Design review of a minibinder against an anti-sigma factor antagonist

The target was an anti-sigma factor antagonist from the Bacteroidota/Chlorobiota group, possibly a single domain of the full protein. The site was a mostly helical surface, with hydrophobic side chains bordered by polar and charged ones. No experimental measurements were used, so all structures and binding effects described here are computational predictions.

Target sequence: MQFSEERTGKFYVLNVSGRLDASTSSSFEEKLTSIIDSGEKNILINFKELDYISSMGLRVLLQAAKKVKVSQGSISLCEMKDNILEVFDIAGFTQVFQIYKTYNDAVA

Starting binder, 82 residues: DSSSLRRREFARQILAIIVDLEGTFLDLLPELLFDVEEEEEESEEKEEKVERWVEKLRERWKRKFKKYLRILEEEEEEEEEQ

The binder's first helix ran across the target's Leu58, Leu62, Val87, Ile90 and Phe93, and its second helix lay along the target stretch from Glu86 to Gln95. In each round, a script changed the baseline, meaning the best binder so far.

Round 1. T24S shortened the binder's Thr24, which packed against the target's Arg59 and hydrogen-bonded to it. Predicted binding was essentially unchanged, and the baseline stayed. Serine kept the hydrogen bond without the packing, suggesting that threonine's methyl group added little.

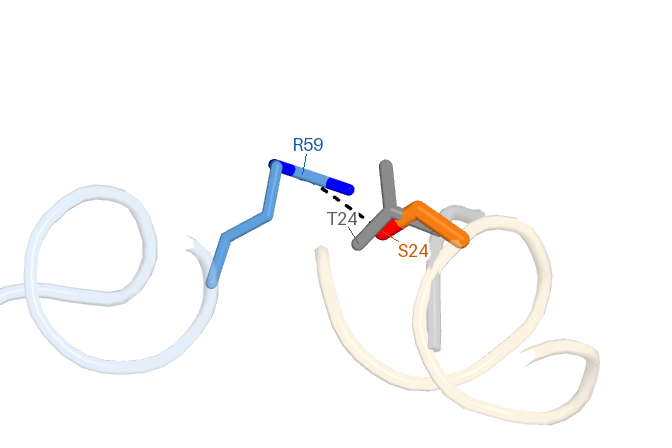
T24S beside the target's Arg59, with the old side chain in gray, the new one in orange and target residues in blue. Only one of the repeated predictions is pictured each time, with dashes for its possible hydrogen bonds; some don't hold up in repeat predictions, and the text doesn't count them.

Round 2. F34A removed a binder ring in the first helix that only grazed the target's Lys69. The design ranked about level and was not kept. Ala34 had no lasting contact with the target, while small shifts brought the binder's Asp35 against Lys69 and its Leu57 against the target's Gly92. The ring appeared dispensable.

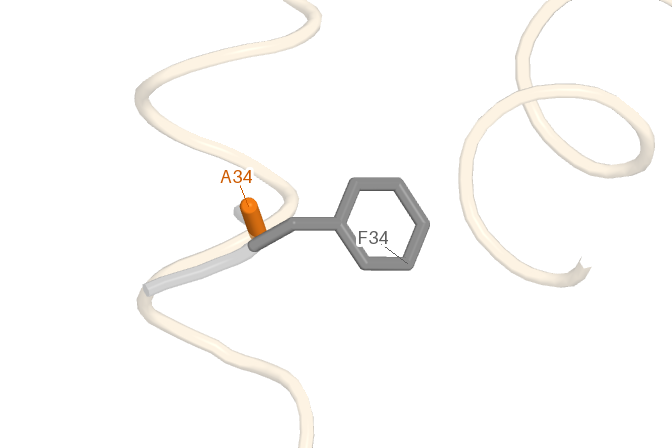
F34A, with no target residue near enough to be drawn.

Round 3. R60E and Y68L altered the second helix, where Arg60 hydrogen-bonded to the backbone of the target's Asp89 and Tyr68 to the target's Glu86. The pair was predicted to bind far worse and was dropped. The complex could not be modelled reliably, so the new contacts were unknown. Losing hydrogen-bond donors and adding negative charge near an acidic patch could both have hurt.

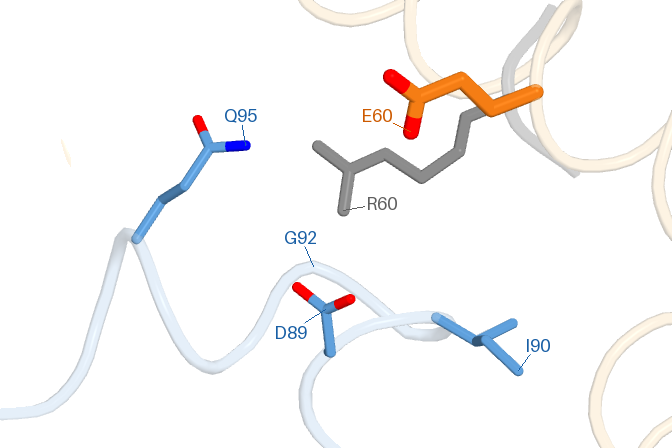
R60E with the target's Asp89, Ile90, Gly92 and Gln95.

Round 4. F10L and F25Y changed two rings in the first helix. Phe10 rested on the target's Asn83, Glu86 and Val87, and Phe25 on its Ser55, Leu58, Arg59, Leu62 and Phe93. This design came out behind in the prediction and was discarded. Leu10 reached only Asn83, while Tyr25 hydrogen-bonded to the Ser55 backbone and lost Phe93. The round could not separate their effects.

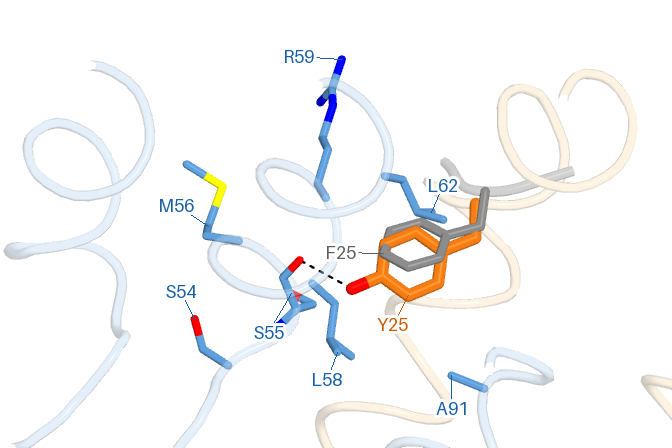
F25Y among the target's Ser55, Leu58, Arg59 and Leu62.

Round 5. E31D shortened Glu31 in the first helix, which packed on the target's Lys66, formed a salt bridge with it and hydrogen-bonded through its backbone to the target's Lys69. The ranking hardly moved, so glutamate stayed. Aspartate lost only the packing, which suggested that either acid could serve beside these lysines.

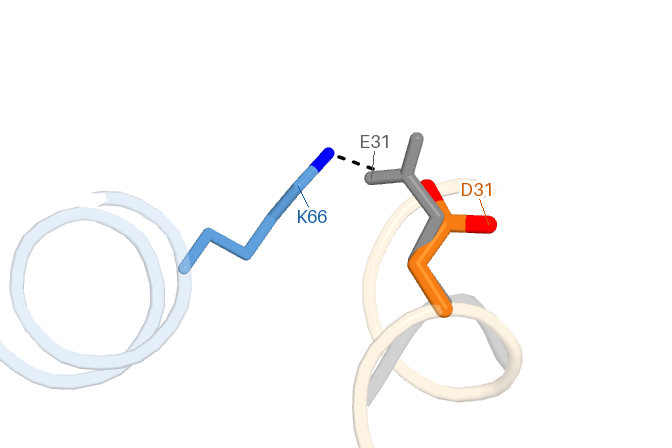
E31D next to the target's Lys66.

Round 6. D20L put a hydrophobic side chain in place of the binder's Asp20, which lay against the target's Ser55 and hydrogen-bonded to it. Predicted binding was weaker, and the change was rejected. Leucine still touched Ser55 but could not accept a hydrogen bond, probably leaving the serine without a suitable partner.

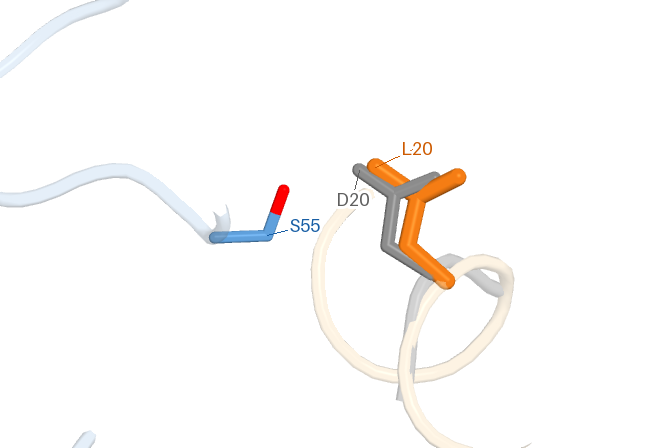
D20L next to the target's Ser55.

Round 7. F10Y and K64R were tried together. Phe10 covered the target's Asn83, Glu86 and Val87, while Lys64, in the second helix, formed a salt bridge with Glu86 and packed on the target's Ile90. The design ranked worse and was set aside. Tyr10 gained a hydrogen bond to Glu86 but left Val87, and Arg64 added a salt bridge to the target's Asp89. The new polar contacts may not have repaid the lost packing, though either change could have been responsible.

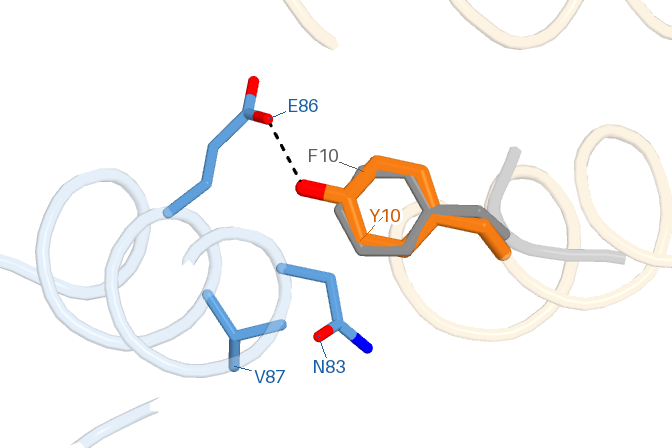
F10Y with the target's Asn83, Glu86 and Val87.

Round 8. L33V shortened the binder's Leu33, which touched the target's Gln95, and K64E reversed the charge of Lys64, the partner of the target's Glu86 and Ile90. The pair was predicted to bind better and became the baseline. Val33 still touched Gln95, and Glu64 kept Ile90 but lost the salt bridge. The binder's Arg60 now packed on Ile90 and paired with the target's Asp89, while its Ile17 moved off the target's Val87. Arg60's new position may have helped, but the contacts did not clearly explain the gain, and neither change could be credited alone.

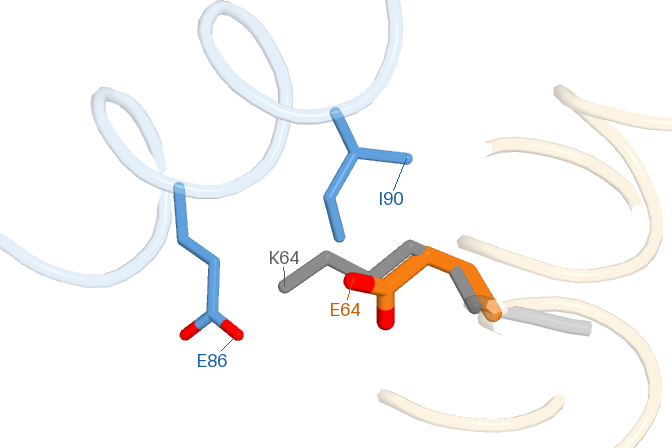
K64E beside the target's Glu86 and Ile90.

Round 9. I17Y and R60W brought a large ring into each helix. Ile17 sat against the target's Ser54, Ser55 and Leu58, and Arg60 against its Asp89 and Ile90. Predicted binding was much weaker, and both changes were abandoned. No dependable binding arrangement emerged. Crowding by either ring was a plausible cause, but there were no contacts to confirm it.

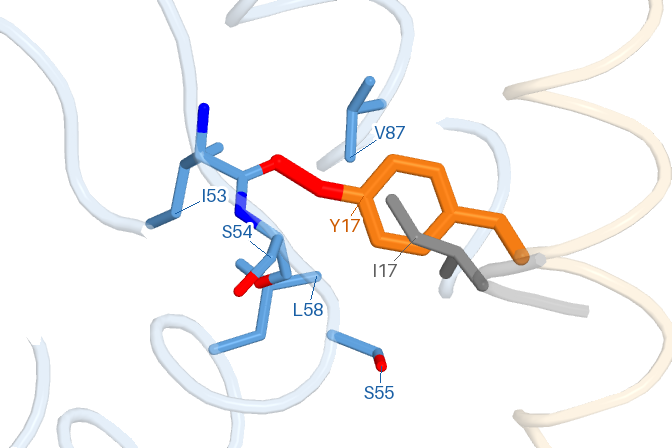
I17Y with the target's Ile53, Ser54, Ser55, Leu58 and Val87.

Round 10. F10L, this time alone, replaced the binder ring lying on the target's Asn83, Glu86 and Val87. It ranked worse, so Phe10 remained. Leucine again reached only Asn83, and the binder's Ile14 and Ile17 picked up Glu86 and Val87, respectively, without making up the loss. The broad, flat ring seemed better suited to this patch, and its removal may also have explained round 4.

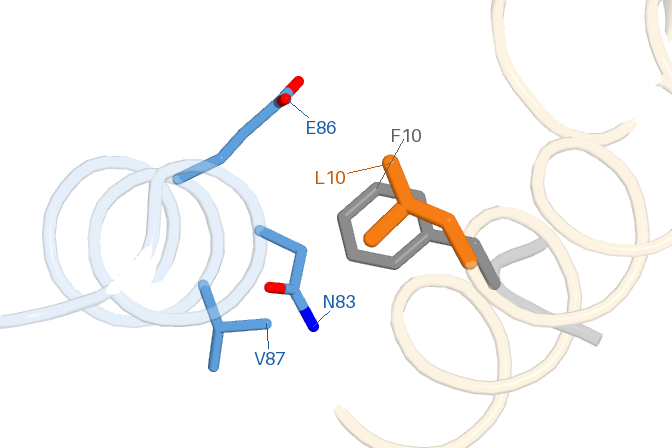
F10L with the target's Asn83, Glu86 and Val87.

Round 11. R60H exchanged the binder's Arg60, with its salt bridge to the target's Asp89 and packing on Ile90, for a small polar ring. It came out about even in the prediction and was not adopted. His60 hydrogen-bonded to the Ile90 backbone, the binder's Tyr68 packed on Ile90, and its Trp61 switched to the backbone of the target's Ala91. Such contacts could apparently stand in for the salt bridge.

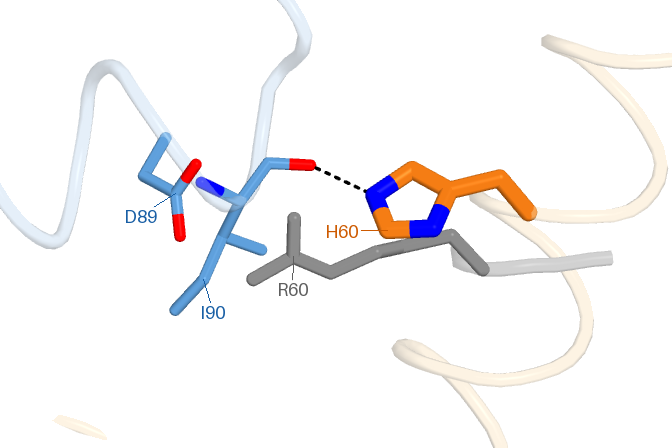
R60H near the target's Asp89 and Ile90.

Round 12. Q13A trimmed Gln13 in the first helix, which packed on the target's Tyr52 and hydrogen-bonded to the backbone of Ile53 in the same loop. The design was predicted to bind worse and was dropped. Alanine still touched Tyr52, but the hydrogen bond was gone, and the binder's Phe10 slipped off the target's Val87. Glutamine's amide probably helped hold this end of the helix in place.

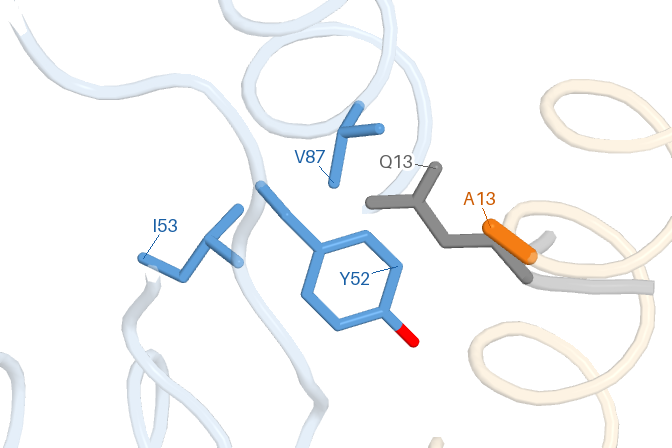
Q13A with the target's Tyr52, Ile53 and Val87.

Round 13. E31A and R60E changed two charged binder residues, Glu31, paired with the target's Lys66, and Arg60, which met the target's Asp89 and Ile90. The combination came out behind in the prediction, leaving the baseline intact. Ala31 kept only the backbone hydrogen bond to the target's Lys69, and Glu60 made no stable contact. Repulsion between Glu60 and Asp89 would fit both this round and round 3, although R60E was not tested alone in either.

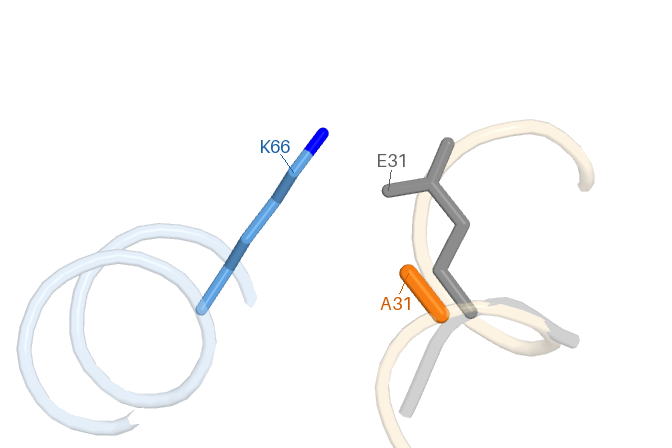
E31A next to the target's Lys66.

Round 14. F25L reduced the binder's Phe25, which spanned the target's Ser55, Leu58, Arg59, Leu62 and Phe93. Predicted binding was about the same, and phenylalanine was retained. Leucine touched only Arg59 and Leu62. Despite the ring's wide reach, a smaller hydrophobic side chain appeared sufficient here.

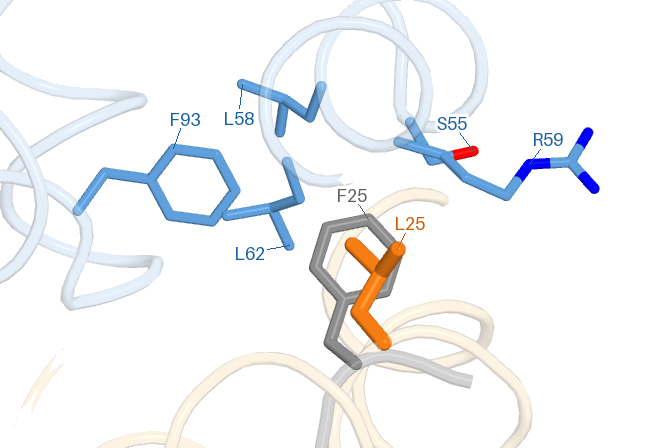
F25L among the target's Ser55, Leu58, Arg59, Leu62 and Phe93.

Round 15. E64L removed the charge from the binder's Glu64, which packed on the target's Ile90. This ranked worse and was not carried forward. Leucine also packed on Ile90, while the binder's Arg60 traded its packing there for a hydrogen bond to the backbone. Glutamate may have helped position Arg60, one helical turn away, although the contacts did not establish that.

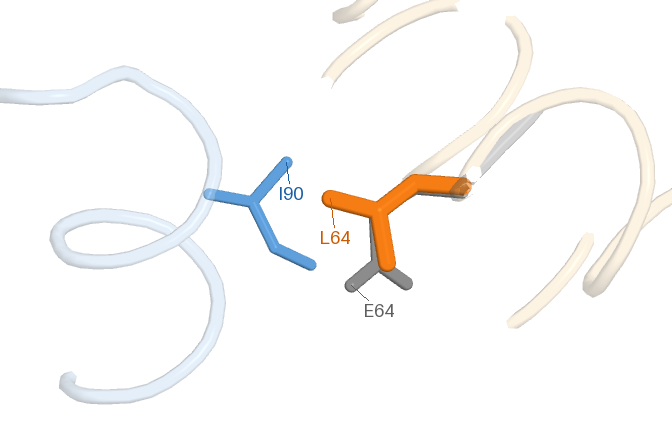
E64L beside the target's Ile90.

Round 16. V33K put a long, charged side chain in place of Val33, which touched the target's Gln95 from near the end of the first helix. Predicted binding was stronger, and this became the baseline. Lys33 packed on the target's Val96 instead, and the binder's Trp53 reached Val96 too. With no salt bridge from the lysine, the gain probably came from its hydrocarbon stem covering a hydrophobic spot that valine had not reached.

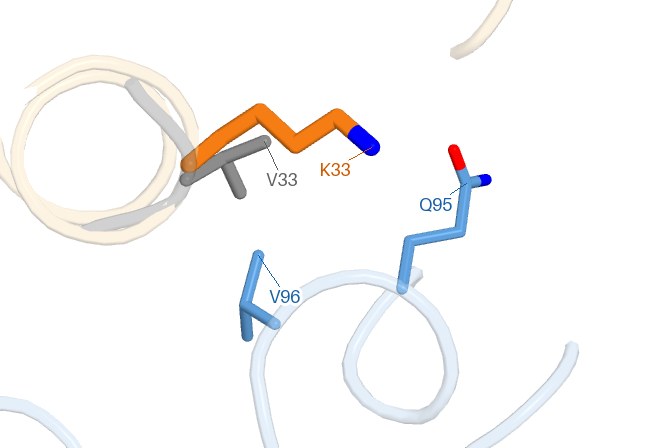
V33K with the target's Gln95 and Val96.

Round 17. I14V and L29V each shortened a side chain in the first helix. Ile14 packed on the target's Val87 and Ile90, and Leu29 on its Leu62, Phe93 and Val96. The design was predicted to bind worse and was discarded. Val14 kept only Ile90 and Val29 only Leu62, so looser packing at either place could have been the cause.

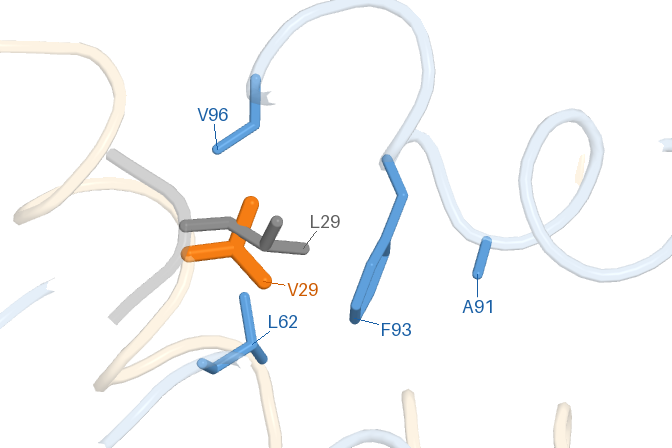
L29V with the target's Leu62, Ala91, Phe93 and Val96.

Round 18. L29V was tried alone, shortening the binder leucine that lay on the target's Leu62, Phe93 and Val96. It came out behind in the prediction, and leucine stayed. Valine again reached only Leu62, apparently being too short for this hydrophobic patch. L29V could therefore account for the previous result, leaving the effect of I14V unknown.

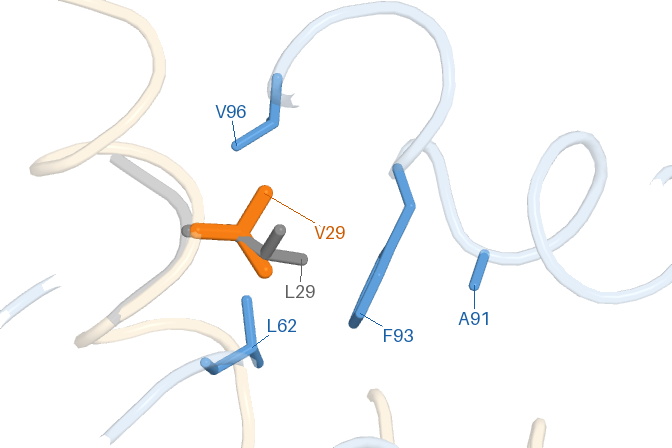
L29V, as a single change, with the target's Leu62, Ala91, Phe93 and Val96.

Round 19. F10H placed a polar ring where the binder's Phe10 packed on the target's Asn83, Glu86 and Val87. Predicted binding was weaker, and the baseline held. Histidine kept Asn83 and Glu86 and hydrogen-bonded to the latter, but lost Val87, as leucine and tyrosine had. That shared loss suggested that phenylalanine's nonpolar contact with Val87 mattered more than an added hydrogen bond.

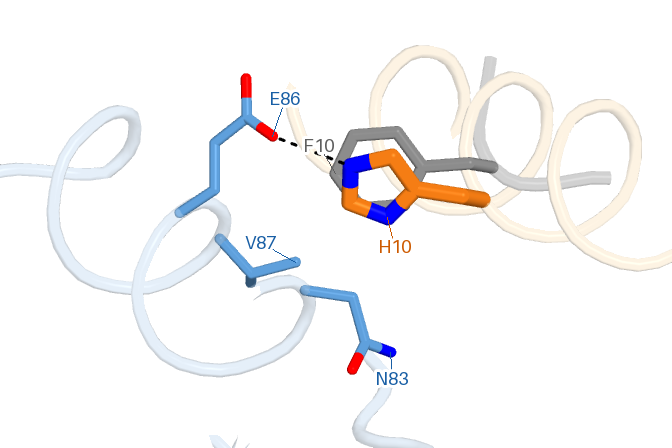
F10H with the target's Asn83, Glu86 and Val87.

The best design overall came from round 16 and differed from the start by L33K and K64E. It was predicted to bind far better than the starting binder, and its interface was modelled with confidence.

Final binder: DSSSLRRREFARQILAIIVDLEGTFLDLLPELKFDVEEEEEESEEKEEKVERWVEKLRERWKREFKKYLRILEEEEEEEEEQ

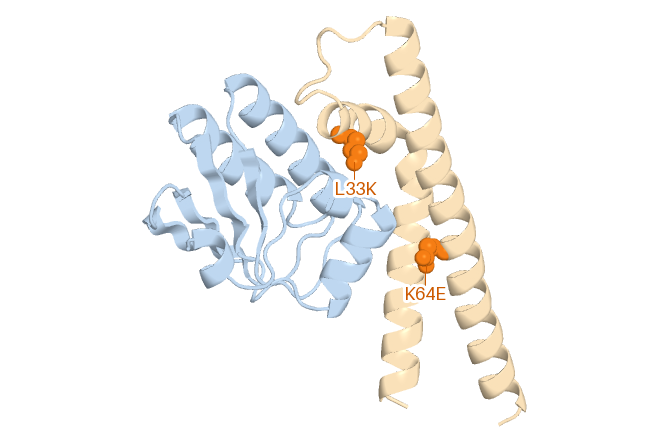
The whole final complex, with the target in pale blue, the binder in pale orange and the side chains that differ from the start as orange spheres.

For this target, the predictions favored hydrophobic coverage along the binder's first helix, particularly Phe10 on the target's Val87 and Leu29 reaching its Phe93 and Val96. The binder's Ile14, Ile17, Ile18, Leu21, Leu28 and Leu32 filled out that face but were not tested individually. Position 25 accepted either phenylalanine or leucine, and at position 33, lysine reaching the target's Val96 was preferred to valine.

Among polar contacts, the predictions favored the binder's Gln13 bonding to the target's Ile53 backbone and its Asp20 bonding to the target's Ser55. Binder position 24 accepted threonine or serine, position 31 either acid, and position 34 did not need its ring. In the second helix, arginine or histidine suited position 60, and glutamate was preferred to leucine at 64.

The predictions argued against smaller or more polar side chains at binder position 10, shortening Leu29, and removing the hydrogen-bonding groups at 13 and 20. Glutamate at 60 and large rings at 17 and 60 also looked risky, though that evidence came only from paired changes.